# Antibody variants against an HMA domain-containing protein

The target is an HMA domain-containing protein from Coriobacteriales.

Target sequence: MKYIIKTEGLMCGHCDASVETELLKVAGVTDADADHETQTVEVETSEAVDTNLLAQAVHAAGEKFHALSVTEA

Starting antibody Fv, numbered sequentially along each chain: VH: QVQLVQSGAEVKKPGASVKVSCKASGYTFTDYYIHWVRQAPGQGLEWMGRIEPKDGDTKYAPRLQDRVTMTRDTSTSTVYMELSSLRSEDTAVYYCARSFKDNAMNYWGQGTTVTVSS VL: DVVMTQSPLSLPVTLGQPASISCKSSQSLDDSDGYNRLHWFQQRPGQSPRRLIYKTPVRASGVPDRFSGSGSGTDFTLKISRVEAEDVGVYYCMQNLQGPYTFGQGTRLEIK

Predicted complex (target, then binder):
């Protein structure tokens, strides 16, 4: 399955990597691509994942990072 | 689960062409790039190119661009790689691999052995 | 083309000991946004390549935490903190900042 997260506060490639690292800790997440230029994170999963856990992972990656929406694509 | 299943082994003579298929399943076919990477016996990996299945857009390695063609069939979720004017140096295992956009390839097919001999 | 040079090409390691593989690029792989377009793959004998590290230092799903990637600019390193028997294989770095995508020549890791 694929989820799209719209974000706020990602400023560079290090932010992208931090978000991807936290998302990959969530059970069921198999890939993540964060892009600070578009404030968009794409998440691939092997099964349905609670979107609140995905949002929490974004917030956990940095105090200034916010998940504005999480949608199943 | 994501799977890339390639067509079977091929034996070809120099000057012939080969067309290898890669059938994708377990995901939305048009949302991801498919790359082709080959590996000659005992050698490293060589990127050949990639196709964007959504519109069929391709990029090829310059060394191969005049001999390689990548196509897709969205109705069967299948990508094809055709290599023409084969030489013995084209003997290799050919892999298809999927990526998120410009991310590194995360799912790989099982490989297709192509042998070019007289 | 961006040339990727790995060292060593052959790496015999004792089980349980650390291993370190160097990858150097002919051009900087830093973009203006601090983005590393350097990736690492493992190929076990007889298998397809497996993604280990992407956008250094992000470790891929299912990859043990004994694997880590670091580096920037032209100099990158893959480390295995404690080598296990299943780590036998060939390791490749790859860049995709500029087309064509290019791989290092590979580092063969063996248990001595």
């Amino acid at each position: 399955m694929k989820y799209i997260i719209k974000t706020e506060g990602l400023m560079c490639g290090h932010c992208d990597a931090s978000v991807e690292t936290e998302l990959l800790k969530v059970a069921g997440v198999t890939d993540a691509d964060a892009d600070h230029e578009t404030q968009t994170v794409e998440v691939e999963t092997s099964e349905a994942v609670d979107t609140n856990l995905l949002a929490q992972a974004v917030h956990a990656a940095g105090e200034k990072f916010h998940a504005l929406s999480v949608t199943e694509a | 689960q994501v799977q890339l299943v390639q067509s079977g082994a091929e034996v070809k003579k120099p000057g012939a062409s080969v067309k290898v298929s890669c059938k994708a399943s377990g995901y939305t076919f048009t949302d991801y790039y498919i790359h082709w990477v080959r590996q000659a016996p005992g050698q490293g990996l060589e990127w050949m190119g990639r196709i964007e299945p959504k519109d069929g857009d391709t990029k090829y390695a310059p060394r191969l661009q005049d001999r390689v063609t990548m196509t897709r069939d969205t109705s069967t979720s299948t990508v094809y790689m055709e290599l023409s004017s084969l030489r013995s140096e084209d003997t290799a295992v050919y892999y298809c691999a999927r990526s998120f956009k410009d991310n590194a390839m995360n799912y790989w097919g099982q490989g297709t052995t192509v042998t070019v001999s007289s | 083309d961006v040339v990727m040079t790995q060292s060593p090409l052959s790496l015999p390691v004792t089980l349980g000991q650390p291993a370190s593989i160097s990858c150097k690029s002919s051009q900087s792989l830093d973009d203006s946004d601090g983005y590393n377009r350097l990736h690492w793959f493992q190929q076990r004998p007889g298998q397809s390549p497996r993604r280990l590290i992407y956008k250094t230092p992000v470790r891929a799903s299912g990859v043990p935490d004994r694997f880590s990637g670091s580096g920037s600019g032209t100099d990158f390193t893959l480390k295995i903190s404690r080598v296990e028997a299943e780590d036998v294989g060939v390791y490749y770095c790859m860049q995709n900042l500029q087309g064509p995508y290019t791989f290092g020549q590979g580092t063969r890791l063996e248990i001595k």

All structures and binding outcomes here are model predictions, so experiments might show something different.

## CDR-H3 and the light-chain surface

What happens with tyrosine in place of heavy-chain Phe100, a CDR-H3 residue resting against target Asp31, Asp33 and Glu44?

Result: The design is far less likely to bind than the start, by the model, so the start remains the current lead. No reliable pose emerges; perhaps the added hydroxyl makes the ring too long for this site.

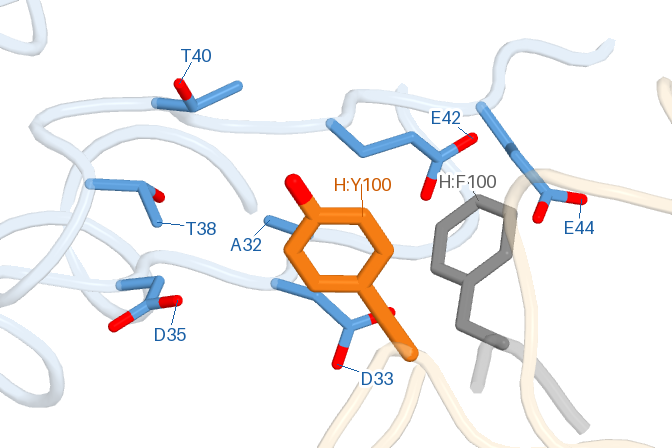
Tyrosine (orange) in place of heavy-chain Phe100 (gray), with target residues including Asp33, Glu42 and Glu44 in blue. Dashes in these pictures mark polar contacts in a single prediction; a bond that most other predictions lack is treated as absent in the text.

What about asparagine in place of light-chain Gly34, which grazes target His14 from CDR-L1?

Result: The model finds binding more likely, and this design becomes the current lead. Asn34 makes no lasting contact with the target, so contacts do not explain the gain.

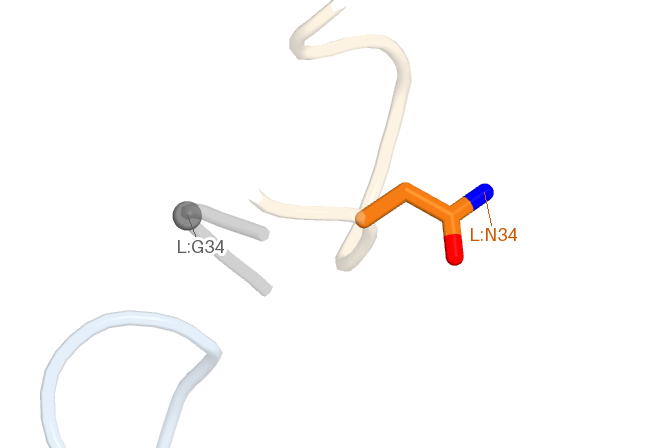
Asparagine in place of light-chain Gly34, with the earlier binder overlaid on the new pose and no target residue close enough to draw.

How does serine fare in place of light-chain Ala60, a CDR-L2 residue with no consistent target contact?

Result: Predicted binding is more likely, and Ser60 joins Asn34 in the current lead. Serine makes no consistent contact either. Elsewhere, heavy-chain Phe100 meets target Lys2 and light-chain Tyr35 meets target Asp16, while heavy-chain Asn106 loses its hydrogen bond to target Asp31. The benefit may be indirect.

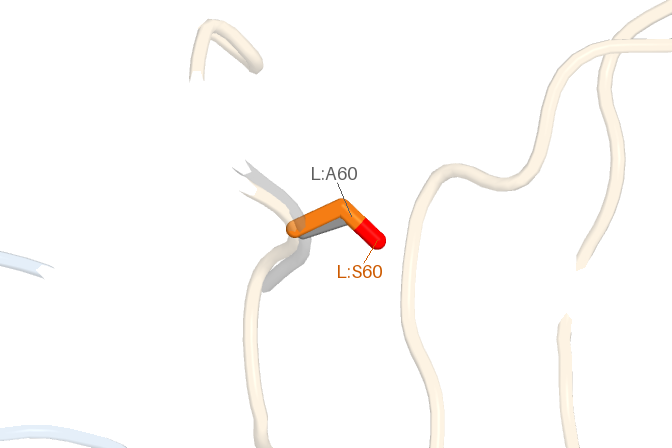
Serine in place of light-chain Ala60, with no target residue near enough to show.

Light-chain Tyr54, in the framework, lies against target Leu24 and hydrogen-bonds to the backbone of target Ala32. What does valine do in its place?

Result: By the model, this design is less likely to bind than the current lead. Valine cannot make that hydrogen bond and only brushes Leu24, and light-chain Lys55 loses its salt bridge to target Asp33. New contacts from light-chain Arg51 and Val58 apparently do not compensate.

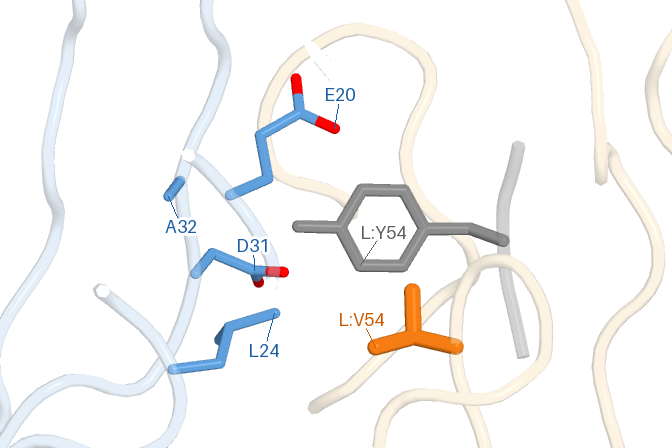
Valine in place of light-chain Tyr54, with target Glu20, Leu24, Asp31 and Ala32.

## Around target Asp31 and Glu20

Heavy-chain Asn103, in CDR-H3, hydrogen-bonds to target Asp31 and the backbone of target Ala32. What if aspartate takes its place?

Result: Binding becomes far less likely in the model, which finds no convincing pose. Aspartate is similar in size, so the probable causes are the lost hydrogen-bond donor and a negative charge beside an acidic strand.

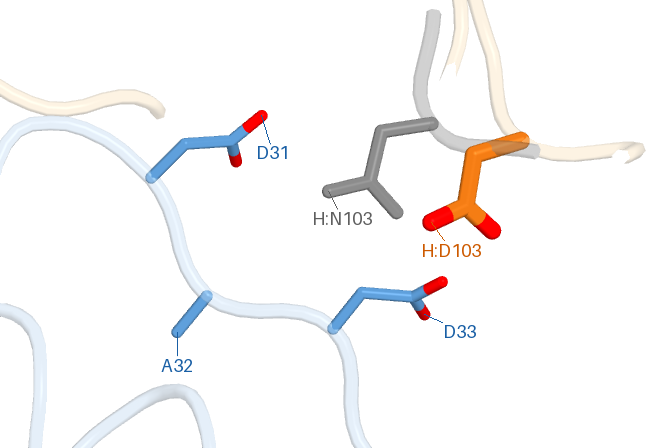
Aspartate in place of heavy-chain Asn103, with target Asp31, Ala32 and Asp33.

What follows from arginine in place of light-chain Val58, a CDR-L2 residue nestled against Ala17 and Glu20 on the target's helix?

Result: The model rates it much less likely to bind and cannot place it with confidence. Arginine could in principle pair with Glu20, but may be too long for this spot.

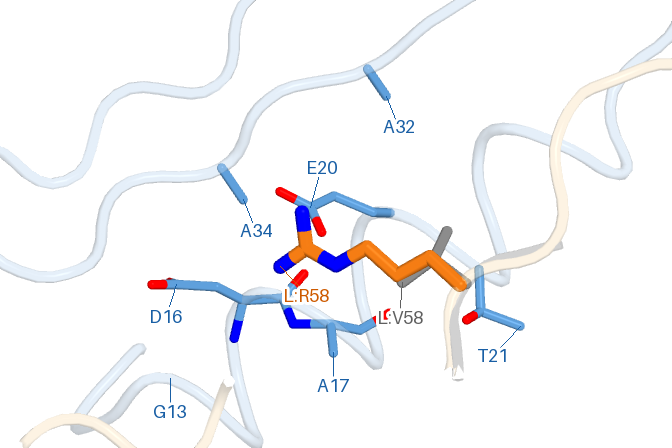
Arginine in place of light-chain Val58, overlaid on the earlier pose near target Ala17, Glu20 and Thr21.

What about tyrosine in place of heavy-chain Asn103, the hydrogen-bond partner of target Asp31 and Ala32?

Result: This design is predicted to be far less likely to bind, and has no dependable pose. The large ring plausibly crowds the strand where the small amide fits.

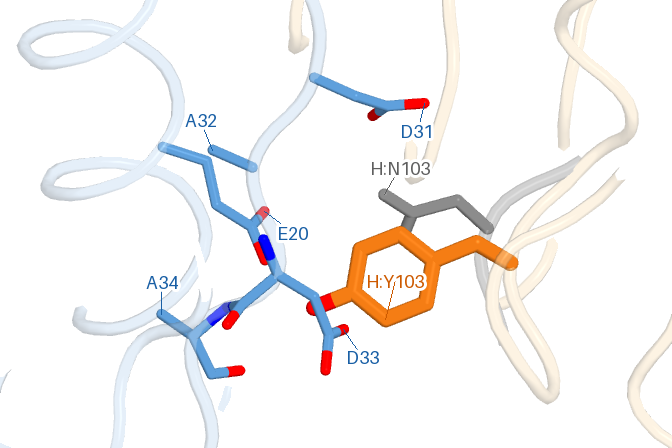
Tyrosine in place of heavy-chain Asn103, overlaid on the earlier pose near target Asp31, Ala32 and Asp33.

## The heavy chain and the target's strands

In the current lead, heavy-chain Phe100 lies across target Lys2, Asp31 to Asp33, and Glu42 to Glu44. How does histidine fare in its place?

Result: The design is more likely to bind, by the model, and His100 is carried forward in the current lead. Histidine sits against target Asp33 and Glu42 and hydrogen-bonds to both. Heavy-chain Asp31 gains a salt bridge to target Lys2 and heavy-chain Asn106 regains its bond to target Asp31, though heavy-chain Tyr32 and Lys101 lose some packing. A compact polar ring seems to suit these carboxylates better than phenylalanine or the longer tyrosine.

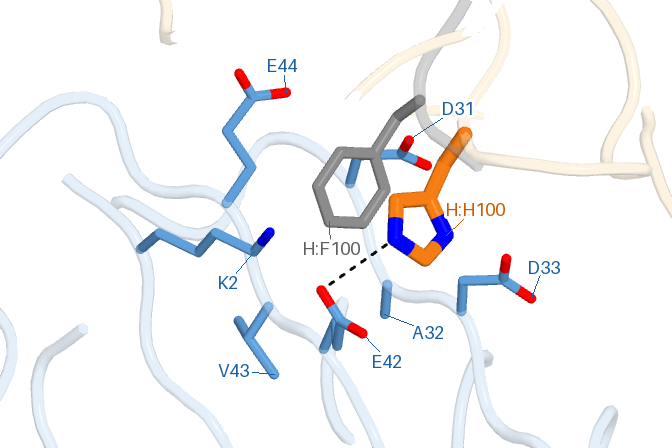
Histidine in place of heavy-chain Phe100, with target Lys2, Asp31, Asp33, Glu42 and Glu44.

What does arginine do in place of heavy-chain Tyr32, which hydrogen-bonds from CDR-H1 to target Glu44?

Result: The computed likelihood of binding falls sharply. Arg32 forms salt bridges with target Glu42 and Glu44, but heavy-chain Lys101 loses its own to Glu42, and heavy-chain Asn103 comes away from target Asp33. Arginine may be competing for acids that already have partners.

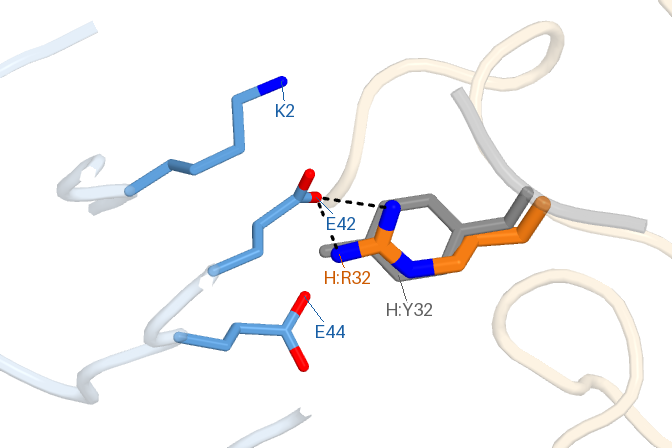
Arginine in place of heavy-chain Tyr32, with target Lys2, Glu42 and Glu44.

Heavy-chain Arg98, in CDR-H3, forms a salt bridge with target Glu44. What happens with glutamate in its place?

Result: The model makes binding far less likely and settles on no trustworthy pose. Reversing the charge presumably turns attraction into repulsion.

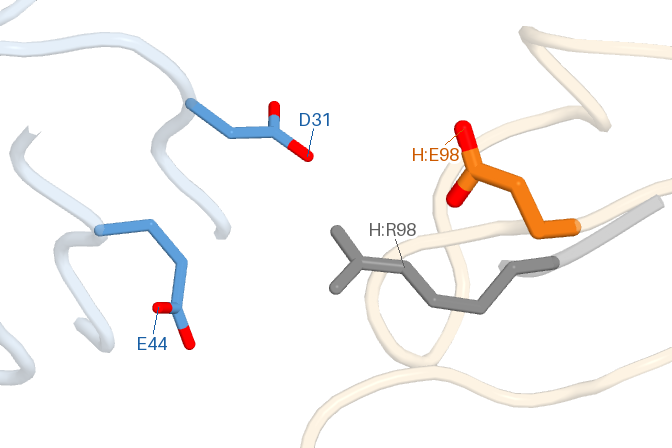
Glutamate in place of heavy-chain Arg98, with target Asp31 and Glu44.

And arginine in place of heavy-chain Asn106, which hydrogen-bonds from CDR-H3 to target Asp31?

Result: Compared with the current lead, it is much less likely to bind in the model, and its pose is uncertain. Asp31 already pairs with light-chain Arg51, so another long, positive side chain may crowd the site.

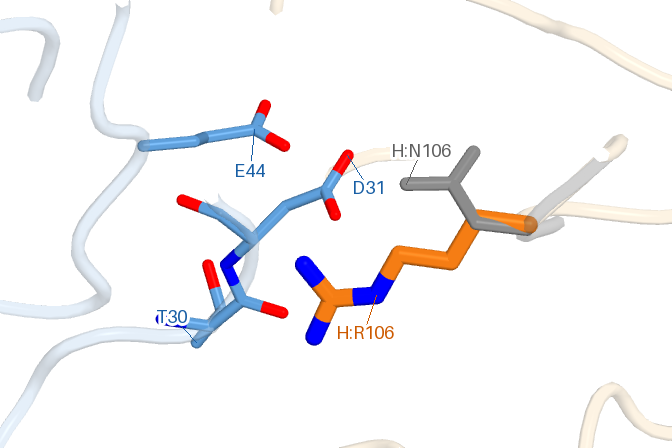
Arginine in place of heavy-chain Asn106, overlaid on the earlier pose near target Thr30, Asp31 and Glu44.

Heavy-chain Asn103 now rests against target Asp33. How does isoleucine fare in its place?

Result: Modelled binding is less likely. Isoleucine keeps the same contact, leaving the drop unexplained, though a branched hydrocarbon may suit a carboxylate neighbour poorly.

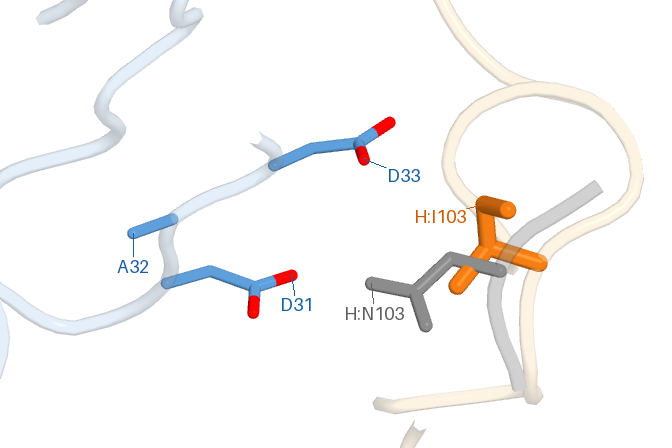
Isoleucine in place of heavy-chain Asn103, with target Asp31, Ala32 and Asp33.

## Light-chain framework, CDR-L1 and CDR-H3

What comes of threonine in place of light-chain Tyr54, which spans target Leu24 and the Ala32 backbone?

Result: It is far less likely to bind, by the model, and no clear pose appears. Threonine has a hydroxyl but, like valine, probably lacks tyrosine's reach.

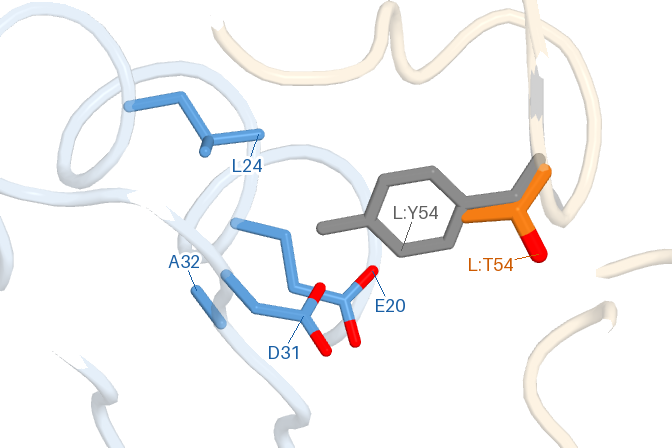
Threonine in place of light-chain Tyr54, overlaid on the earlier pose near target Leu24 and Ala32.

What about histidine in place of light-chain Asn34, which now skims target His36?

Result: The model finds it about as likely to bind, and the current lead keeps Asn34. Histidine only grazes target Glu37, while light-chain Asn36 gains contact with target Gly13. Both side chains seem to be tolerated at this edge.

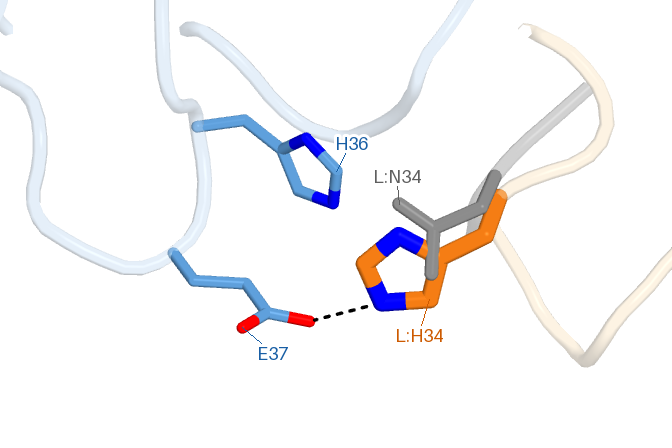
Histidine in place of light-chain Asn34, with target His36 and Glu37.

Light-chain Asp33, in CDR-L1, shares a backbone-to-backbone hydrogen bond with target Gly13 and sits near the like charge of target Glu37. What if tryptophan takes its place?

Result: Binding is predicted to be far less likely. Trp33 lies against target Lys2, Glu42 and Glu44, a patch the heavy chain occupies in the current lead. This suggests that the bulky ring changes how the whole antibody docks.

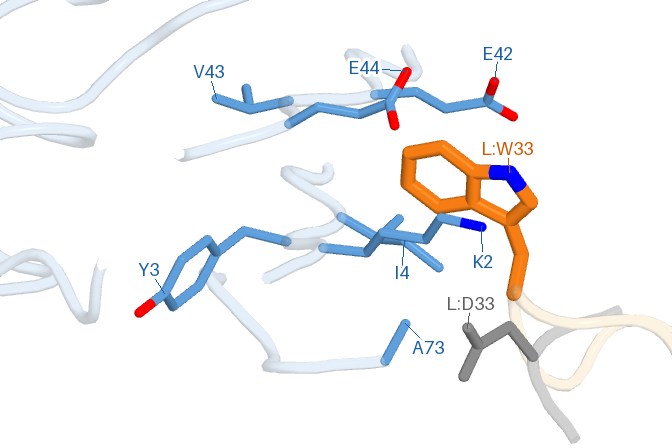
Tryptophan in place of light-chain Asp33, with the earlier binder overlaid on the new pose near target Lys2, Glu42 and Glu44.

What does proline do in place of heavy-chain Asn103, which leans on target Asp33?

Result: The design is less likely to bind, according to the model. Proline holds no stable target contact. Heavy-chain His100 shifts a hydrogen bond from target Asp33 to Asp31, and heavy-chain Lys101 loses its salt bridge to target Glu42. Despite some new packing elsewhere, proline's rigid backbone may distort the loop.

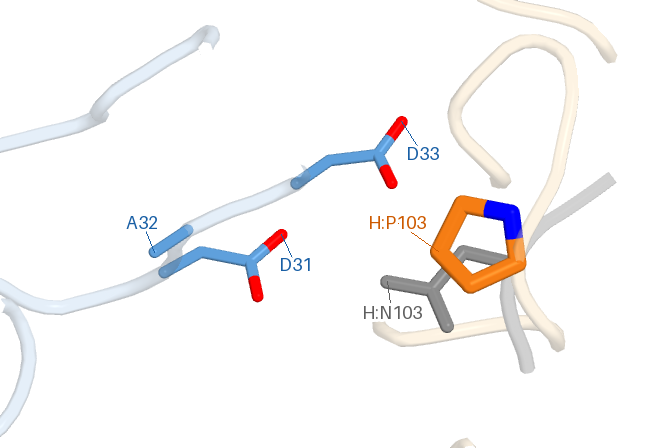
Proline in place of heavy-chain Asn103, with target Asp31, Ala32 and Asp33.

## The whole interface

The best design overall combines light-chain Asn34 and Ser60 with heavy-chain His100. By the model, it is far more likely to bind than the start, and its interface is predicted with moderate confidence.

Its sequence: VH: QVQLVQSGAEVKKPGASVKVSCKASGYTFTDYYIHWVRQAPGQGLEWMGRIEPKDGDTKYAPRLQDRVTMTRDTSTSTVYMELSSLRSEDTAVYYCARSHKDNAMNYWGQGTTVTVSS VL: DVVMTQSPLSLPVTLGQPASISCKSSQSLDDSDNYNRLHWFQQRPGQSPRRLIYKTPVRSSGVPDRFSGSGSGTDFTLKISRVEAEDVGVYYCMQNLQGPYTFGQGTRLEIK

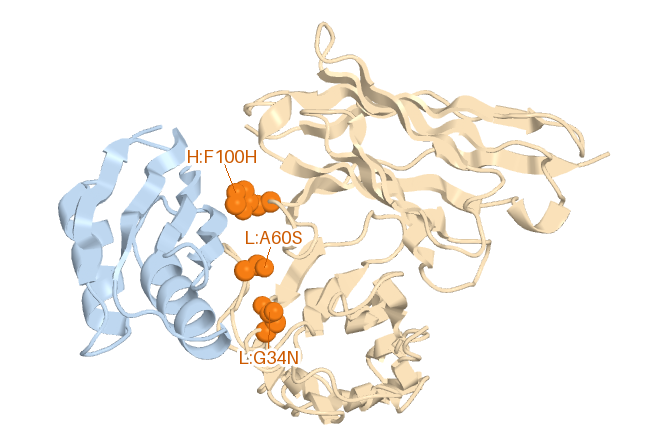
The final complex, with the target pale blue, the binder pale orange and side chains that differ from the start as orange spheres.

The predictions favor positive charges and hydrogen-bond donors fitted to the target's acidic strands. Heavy-chain Arg98 and Tyr32 engage target Glu44, heavy-chain Lys101 pairs with target Glu42, and the compact heavy-chain His100 links target Asp33 and Glu42. Small neutral amides are preferred at heavy-chain positions 103 and 106. Other salt bridges, not tested directly, join heavy-chain Asp31 to target Lys2, light-chain Arg51 to target Asp31, and light-chain Lys55 to target Glu20 and Asp33.

Against the helix, they favor a long, hydrogen-bonding aromatic at light-chain position 54 and a small hydrophobic residue at 58. Light-chain Asp33 holds target Gly13 through its backbone, while light-chain Asn34 and Ser60 appear to help indirectly.

They disfavor acids at heavy-chain 98 or 103, tyrosine at heavy-chain 100 or 103, isoleucine or proline at heavy-chain 103, short side chains at light-chain 54 and tryptophan at light-chain 33. Positive charge alone is not enough on this acidic surface: arginine at heavy-chain 32 or 106, or at light-chain 58, makes predicted binding far less likely.